The target is the PH domain of the rat kinesin-like protein KIF1B: VVSKKGYLHFKEPLSSNWAKHFVVVRRPYVFIYNSDKDPVERGIINLSTAQVEYSEDQQAMLKTPNTFAVCTKHRGVLLQALNDKDMNDWLYAFNPLLA

The starting binder is an antibody Fv: VH: EVQLVESGGGLVQPGGSLRLSCAASGFDFNLDTMNWVRQAPGKGLEWVGEIRSTYNSYTTHYAESVKGRFTISRDDSKNSLYLQMNSLKTEDTAVYYCARRQIKDIGEEGGGSRFGPWGQGTTVTVSS VL: DIVMTQTPLSLSVTPGQPASISCKSSQSLVDPVGRTYLNWVLQKPGQSPQRLIYEVSNRDSGVPDRFSGSGSGTDFTLKISRVEAEDVGVYYCMQTYDYPTFGQGTKLEIK

Predicted complex (target, then binder):
Amino acid sequence: VVSKKGYLHFKEPLSSNWAKHFVVVRRPYVFIYNSDKDPVERGIINLSTAQVEYSEDQQAMLKTPNTFAVCTKHRGVLLQALNDKDMNDWLYAFNPLLA
Amino acid sequence: EVQLVESGGGLVQPGGSLRLSCAASGFDFNLDTMNWVRQAPGKGLEWVGEIRSTYNSYTTHYAESVKGRFTISRDDSKNSLYLQMNSLKTEDTAVYYCARRQIKDIGEEGGGSRFGPWGQGTTVTVSS
Amino acid sequence: DIVMTQTPLSLSVTPGQPASISCKSSQSLVDPVGRTYLNWVLQKPGQSPQRLIYEVSNRDSGVPDRFSGSGSGTDFTLKISRVEAEDVGVYYCMQTYDYPTFGQGTKLEIK
Repeated sequence: VVSKKGYLHFKEPLSSNWAKHFVVVRRPYVFIYNSDKDPVERGIINLSTAQVEYSEDQQAMLKTPNTFAVCTKHRGVLLQALNDKDMNDWLYAFNPLLA
Repeated sequence: EVQLVESGGGLVQPGGSLRLSCAASGFDFNLDTMNWVRQAPGKGLEWVGEIRSTYNSYTTHYAESVKGRFTISRDDSKNSLYLQMNSLKTEDTAVYYCARRQIKDIGEEGGGSRFGPWGQGTTVTVSS
Repeated sequence: DIVMTQTPLSLSVTPGQPASISCKSSQSLVDPVGRTYLNWVLQKPGQSPQRLIYEVSNRDSGVPDRFSGSGSGTDFTLKISRVEAEDVGVYYCMQTYDYPTFGQGTKLEIK
């Protein structure tokens, strides 16, 4: 069952660039595509082993609104929702205990 | 160890049907897109089609050369991939391989997905 | 479909000499985050295809370091610094940016 799908911005490591990806949350997995018409999964997040983090301190340090982090076993990834209303829906989809 | 073993090949007349199987082990079969690739005698590799995971509603896609005649299915409970071939033509004569498209964790470096490993193949001969 | 074009289609190489294979794609294989979905596959005589290089330049497990891949965007090269007898076979480039497609193959033989 799909909990949420839509676009999120992903921060590239060691770069000021953000890349927009189409994201499908179907617990316990998150599937990442270049667009809603992309036939190829570009990545996966296993939410049962990843840690979803949100803090106002992190946002203040990065000066970027509507951001949260996902820490996988390999590295942390910063994600940015498109707007304030969408942010809470995304946090709930990734970790219901945060919303 | 990841293993893929194709079976079900054989000799069939034009217009006939045949069903191939691919038994998978050593990985989480239900997460990956599975593929069929074929190789006609003395020719190169040709992608036949794919079936996506349960997380993408088992959506299938096919090369134009087989669309409408071939159907890919999977049974995740048996770690098995299938290719149903109908209305077979002599140009369908080939060794048929199954292969996985592995989805990598978004934080993992070195690539977003990897294609393979490949099975040993099963031979389909379409001849009168 | 993304068309993959290999040159040359056949190589005959003296053992110990280098070999180079070119692969061109009909469109960029680079996604928005800079990953490039170009792979090299080797099929030795009588065997199934085996992975050789992924994401342009990364050798798969067990692949000797005499194999190297390079390139960007639409132009890619596989090099073998010193060809050995065990390297004979057909080399394919393939893209996994979209539904997979393969080059025509390059047959490598020993003189």

Numbering runs sequentially along each chain. Binder residues are labelled heavy or light, and all others belong to the target. Every structure here is a computed model, and every outcome a prediction rather than a measurement.

The site lies largely on the target's strands. Heavy CDR3 pairs its backbone with I44, rests hydrophobic side chains nearby and continues toward T72, H74 and R75. Heavy CDR2 meets R26, Y29, F31, Y33 and E41, while the light chain gathers around R42. Each design makes one change to the running best, initially this Fv.

Computationally, the binder carrying heavy E108L binds less favorably than the starting design. The glutamate lies against H74, whereas the leucine variant cannot be placed reliably on the target. A polar side chain may suit this spot better, but there are no new contacts to confirm it.

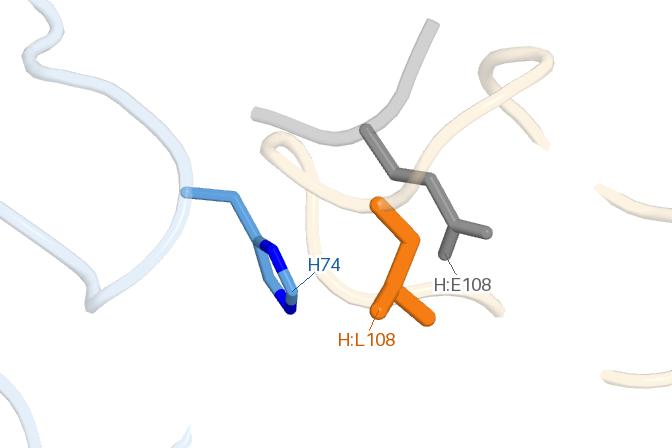
Heavy E108L beside target H74, with the old side chain gray, the new one orange and target residues blue. These views use one predicted model apiece and draw its polar contacts as dashes; only those that persist from model to model count as bonds in the text.

The heavy G107L variant's predicted grip is tighter than before. Glycine offers only a backbone hydrogen bond to R75. Leucine nestles among I45, V70, C71, T72, R75, G76 and V77, and its backbone bonds to T72. Heavy D105 lets go of T72 and H74, while heavy E109 picks up H74. Filling this partly hydrophobic pocket probably outweighs the losses, and the design becomes the running best.

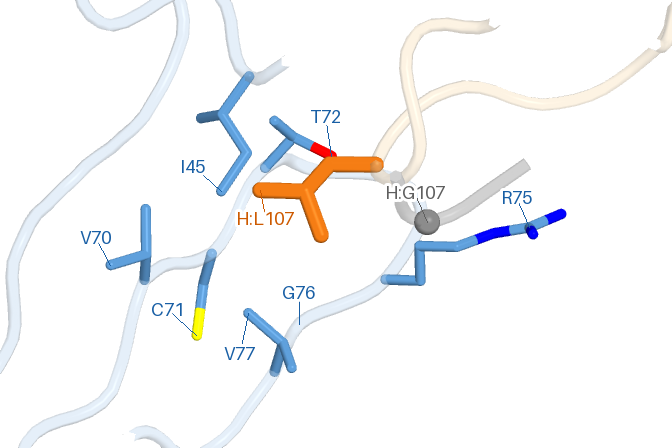
Heavy G107L among target I45, V70, C71, T72, R75, G76 and V77.

Due to heavy I106P, the modelled interaction is undermined. Isoleucine touches I32, G43 and I45 and pairs with the backbone of I44, but proline keeps only I45. Heavy K104 also loses its bond to I44. Proline has no amide hydrogen and restricts the backbone, which likely disrupts this strand-like pairing.

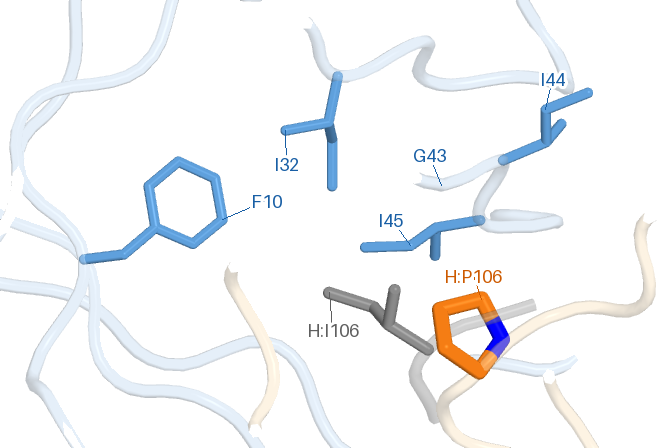
Heavy I106P with target I32, G43, I44 and I45.

Against the running best, heavy K104R is predicted to make a far poorer binder. Lysine bonds to I44 through its backbone and sits near the like-charged R75. Arginine yields no dependable complex, so the cause is unclear, but preserving charge does not make a change safe.

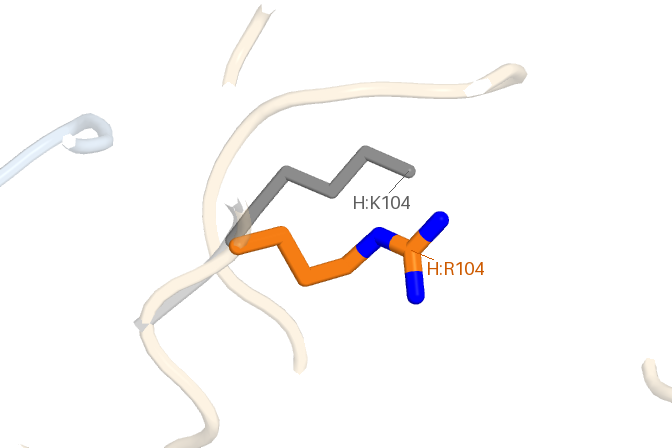
Heavy K104R, with no target residue near enough to draw.

The binder carrying heavy L107Y is computed to bind far less favorably than the running best. Leucine fits between I45, V70 and V77, while the tyrosine variant finds no convincing placement. Its ring and hydroxyl may be too much for the pocket.

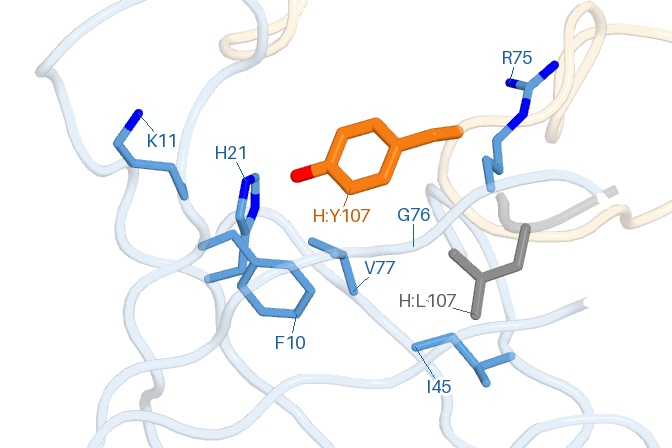
Heavy L107Y laid onto the earlier pose, near target I45, R75, G76 and V77.

With heavy L107F, the expected grip is looser than before. Phenylalanine retains I45, T72, R75 and V77 but gives up V70, C71, G76 and the backbone bond to T72. Hydrophobicity alone seems insufficient, as a flat ring apparently fits less well than branched leucine.

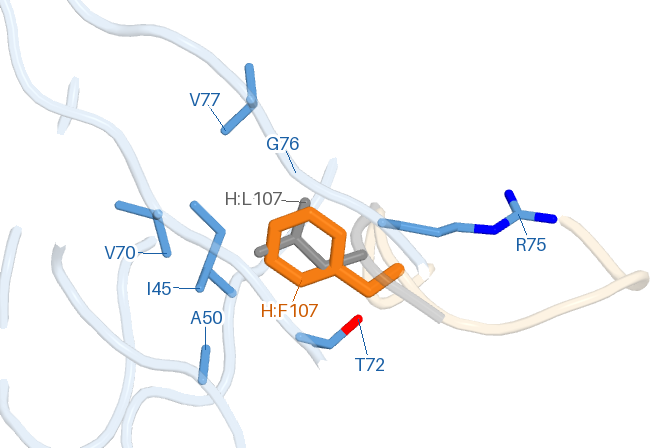
Heavy L107F among target I45, V70, T72, R75 and V77.

Light D98S reinforces the predicted interaction and is carried forward. Aspartate only grazes P39 and V40, and serine only V40, so the contacts do not explain the gain. Removing negative charge in the vicinity of E41 is one possible reason.

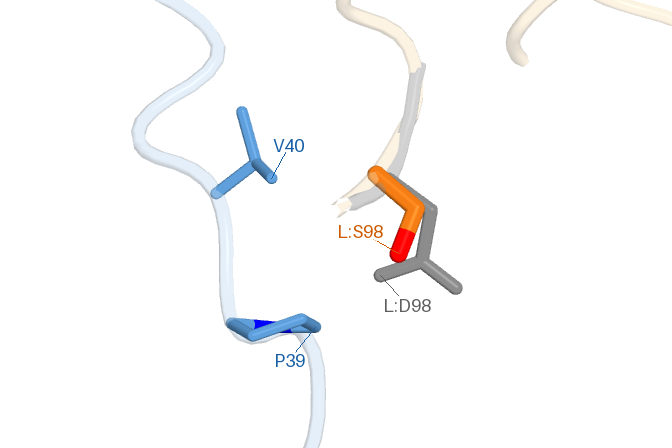
Light D98S beside target P39 and V40.

Heavy G110Y is predicted to leave binding about unchanged. Glycine just brushes R75, and tyrosine makes no lasting contact with the target. The added bulk seems to find no partner, and glycine stays.

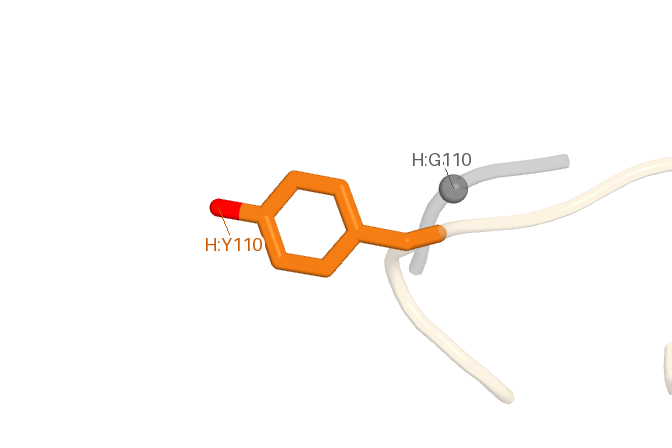
Heavy G110Y, with no target residue within drawing range.

Computationally, the binder carrying heavy S57D binds more favorably than the running best. Serine scarcely reaches R26, whereas aspartate forms a salt bridge with it. Placing an opposite charge beside this arginine plausibly explains the gain, and the change joins heavy G107L and light D98S.

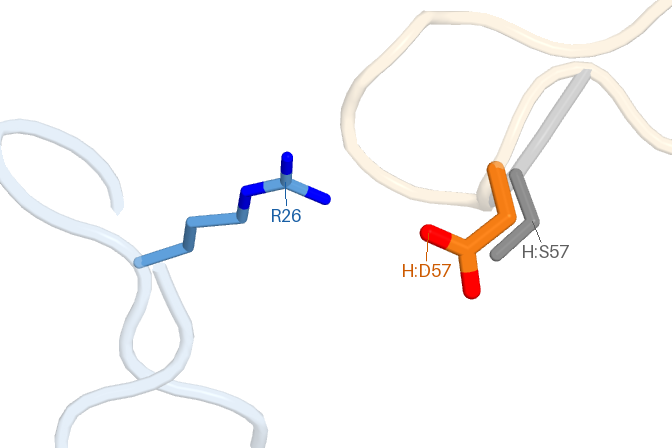
Heavy S57D beside target R26.

The heavy Y55G variant's modelled hold is looser. Tyrosine lies across R26, Y29 and F31, a patch that glycine can only skim. The salt bridge from heavy R52 to E41 and the contact of light V33 with H21 also vanish, suggesting that the ring helps seat the wider interface.

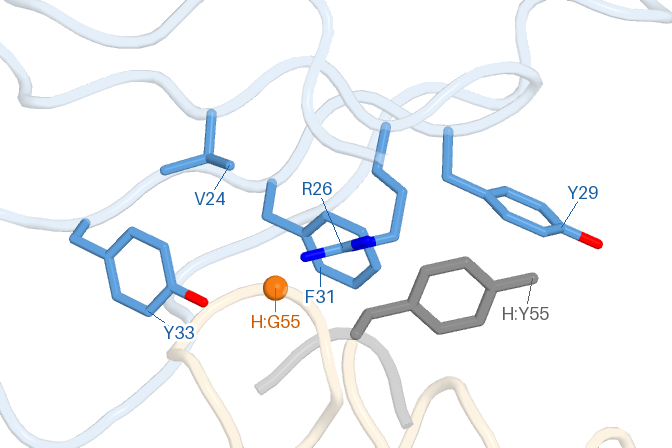
Heavy Y55G with target V24, R26, Y29, F31 and Y33.

Due to heavy R52Q, the predicted interaction weakens. Arginine rests against P39, hydrogen-bonds to its backbone and forms a salt bridge with E41. Glutamine keeps just a faint touch on P39, so both charge and reach probably matter.

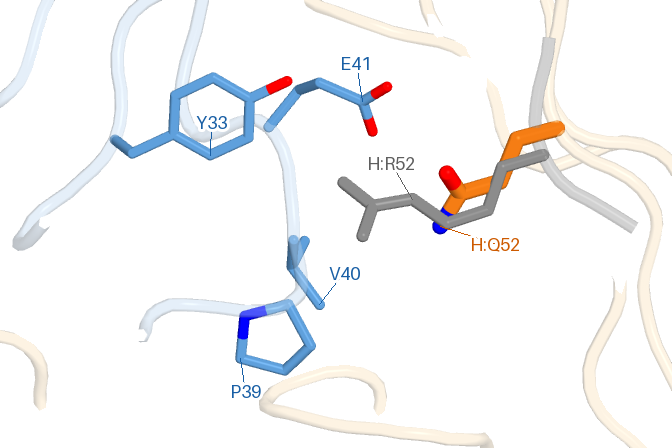
Heavy R52Q with target Y33, P39, V40 and E41.

Against the running best, heavy E108Y is expected to give a far poorer binder. In the current design, the glutamate's backbone bonds to R75. Tyrosine hardly engages R75, and heavy E109 loses H74. Since leucine also fares badly here, the acid may help position the loop beside this basic part of the target.

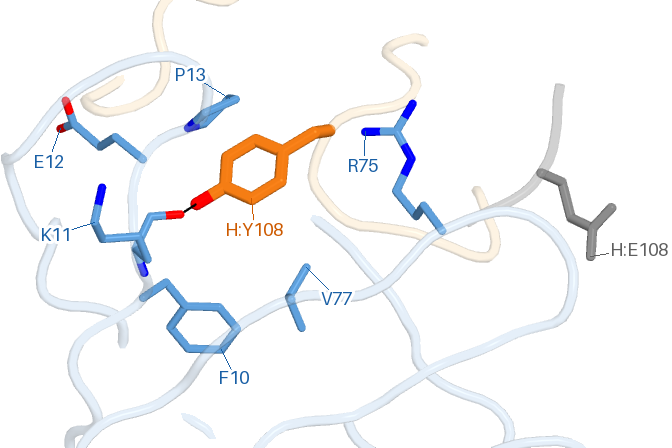
Heavy E108Y, with the old binder laid onto the new pose, near target F10, K11, E12, P13, R75 and V77.

In the models, the binder carrying heavy T54W binds comparably to the running best. Tryptophan preserves the backbone hydrogen bond to R26 and also leans against that residue. The extra contact brings no evident benefit, so threonine remains.

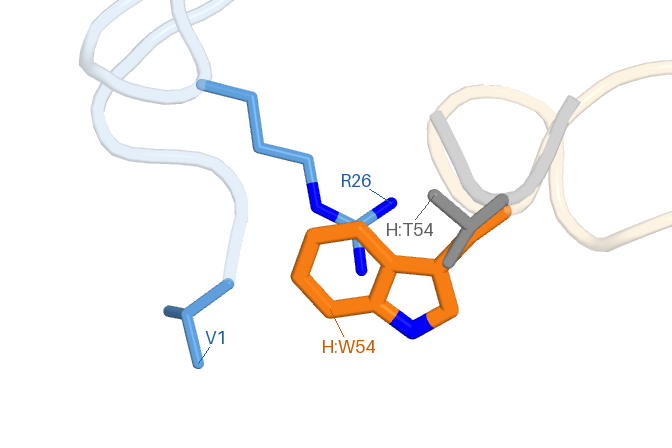
Heavy T54W near target V1 and R26.

The heavy L107G variant's predicted grip is far looser. Returning to glycine empties the pocket, leaving only glancing contact with H74 and R75, and heavy T54 loses its bond to R26. The reversion suggests that the other retained changes cannot stand in for leucine.

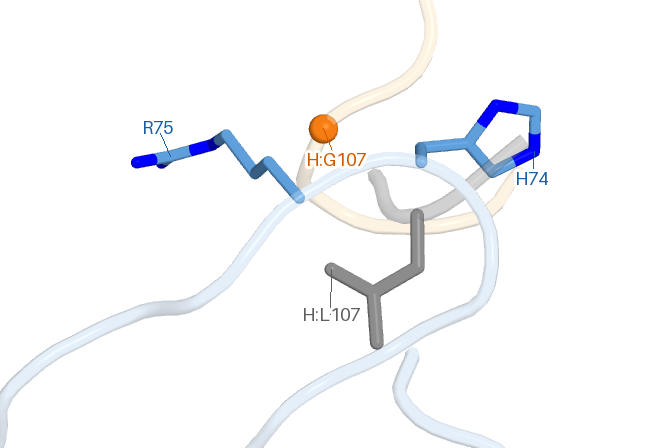
Heavy L107G, with the old binder laid onto the new pose, near target H74 and R75.

Heavy L107Q severely undermines the computed interaction. Of leucine's partners, glutamine keeps only T72, without the backbone bond, and contacts with H74 and H21 disappear elsewhere. The two side chains are similar in size, so the polar amide is probably a poor match for the pocket's hydrophobic lining.

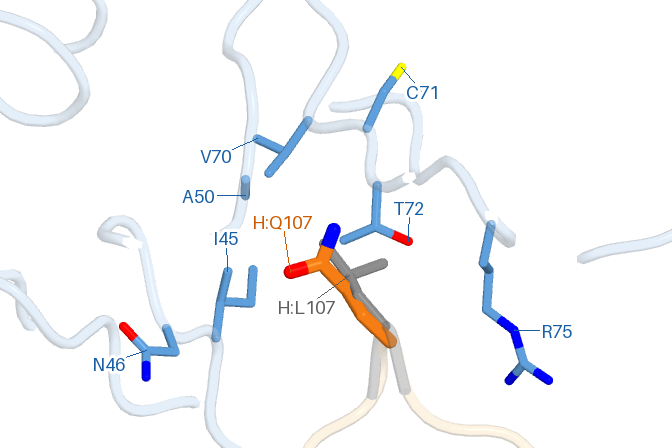
Heavy L107Q among target I45, V70, C71, T72 and R75.

Light Y37W is predicted to leave the binder about as good as before. Tyrosine lies against R42, and tryptophan does likewise while also reaching V40. Either ring appears to serve, and tyrosine is kept.

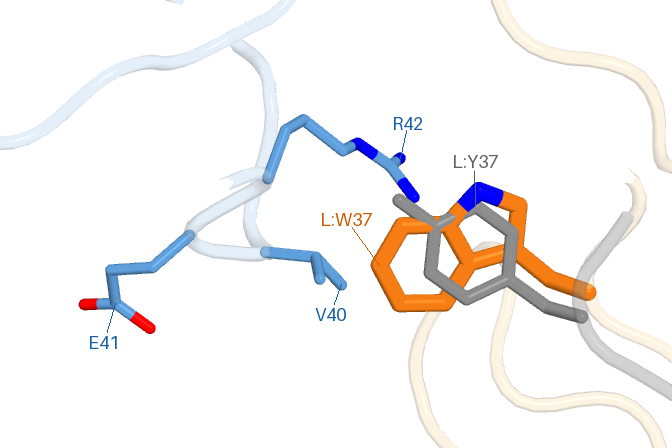
Light Y37W beside target V40, E41 and R42.

Computationally, the binder carrying heavy T54Y binds on a par with the running best, and the change is not adopted. Both residues bond to R26 through their backbone, which may explain why threonine, tyrosine and tryptophan all fare alike.

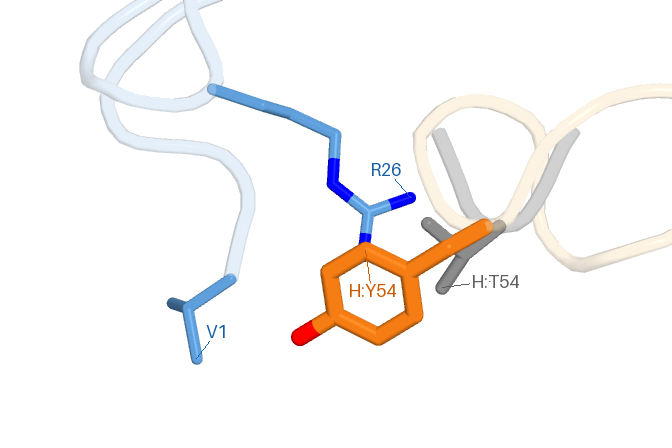
Heavy T54Y near target V1 and R26.

The heavy Y55W variant's expected grip is neither clearly tighter nor looser. Tryptophan covers R26, Y29 and F31 as tyrosine does, and adds a backbone hydrogen bond to R26. Aromatic coverage seems to be what counts, and tyrosine stays.

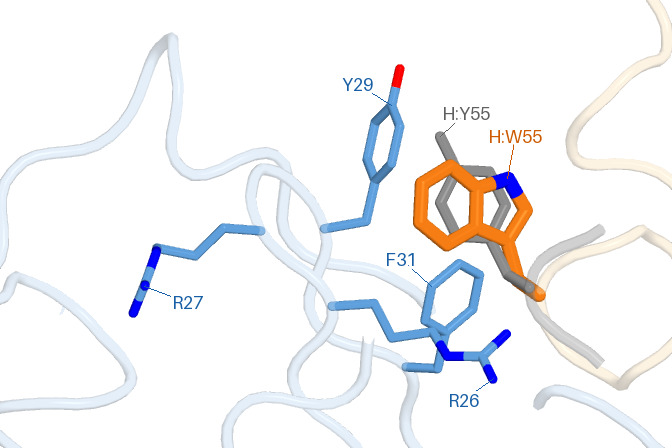
Heavy Y55W with target R26, R27, Y29 and F31.

The best design overall combines heavy S57D/G107L with light D98S. Its interface is modelled with confidence, and it is predicted to bind far better than the start.

Its sequence is: VH: EVQLVESGGGLVQPGGSLRLSCAASGFDFNLDTMNWVRQAPGKGLEWVGEIRSTYNDYTTHYAESVKGRFTISRDDSKNSLYLQMNSLKTEDTAVYYCARRQIKDILEEGGGSRFGPWGQGTTVTVSS VL: DIVMTQTPLSLSVTPGQPASISCKSSQSLVDPVGRTYLNWVLQKPGQSPQRLIYEVSNRDSGVPDRFSGSGSGTDFTLKISRVEAEDVGVYYCMQTYSYPTFGQGTKLEIK

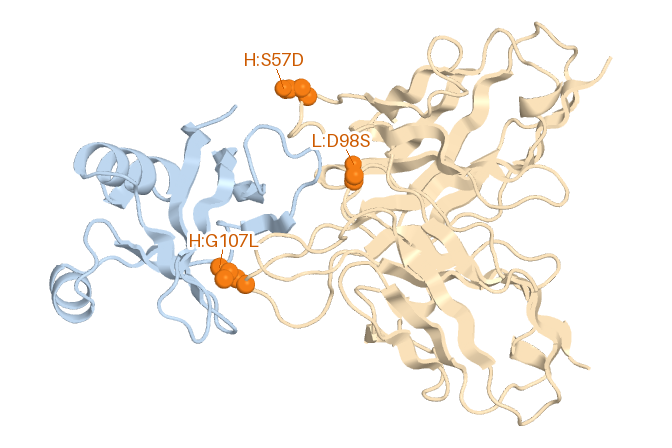
The final complex, with the target pale blue, the binder pale orange and the side chains of heavy S57D/G107L and light D98S as orange spheres.

For this target, the predictions favor a heavy CDR3 that pairs with I44 through the backbones of heavy K104 and heavy I106, then sets a branched hydrophobic side chain, leucine at heavy 107, among I45, V70 and V77. They also favor complementary charges, with heavy D57 facing R26 and heavy R52 facing E41, and an aromatic ring at heavy 55 over R26, Y29 and F31. Serine is preferred to aspartate at light 98, while larger rings at heavy 54, heavy 110 and light 37 are tolerated without clear gain.

The predictions argue against glycine, glutamine or aromatic rings at heavy 107, proline at heavy 106, arginine at heavy 104, and leucine or tyrosine in place of heavy E108. They likewise disfavor removing the ring at heavy 55 or the long, positive side chain at heavy 52.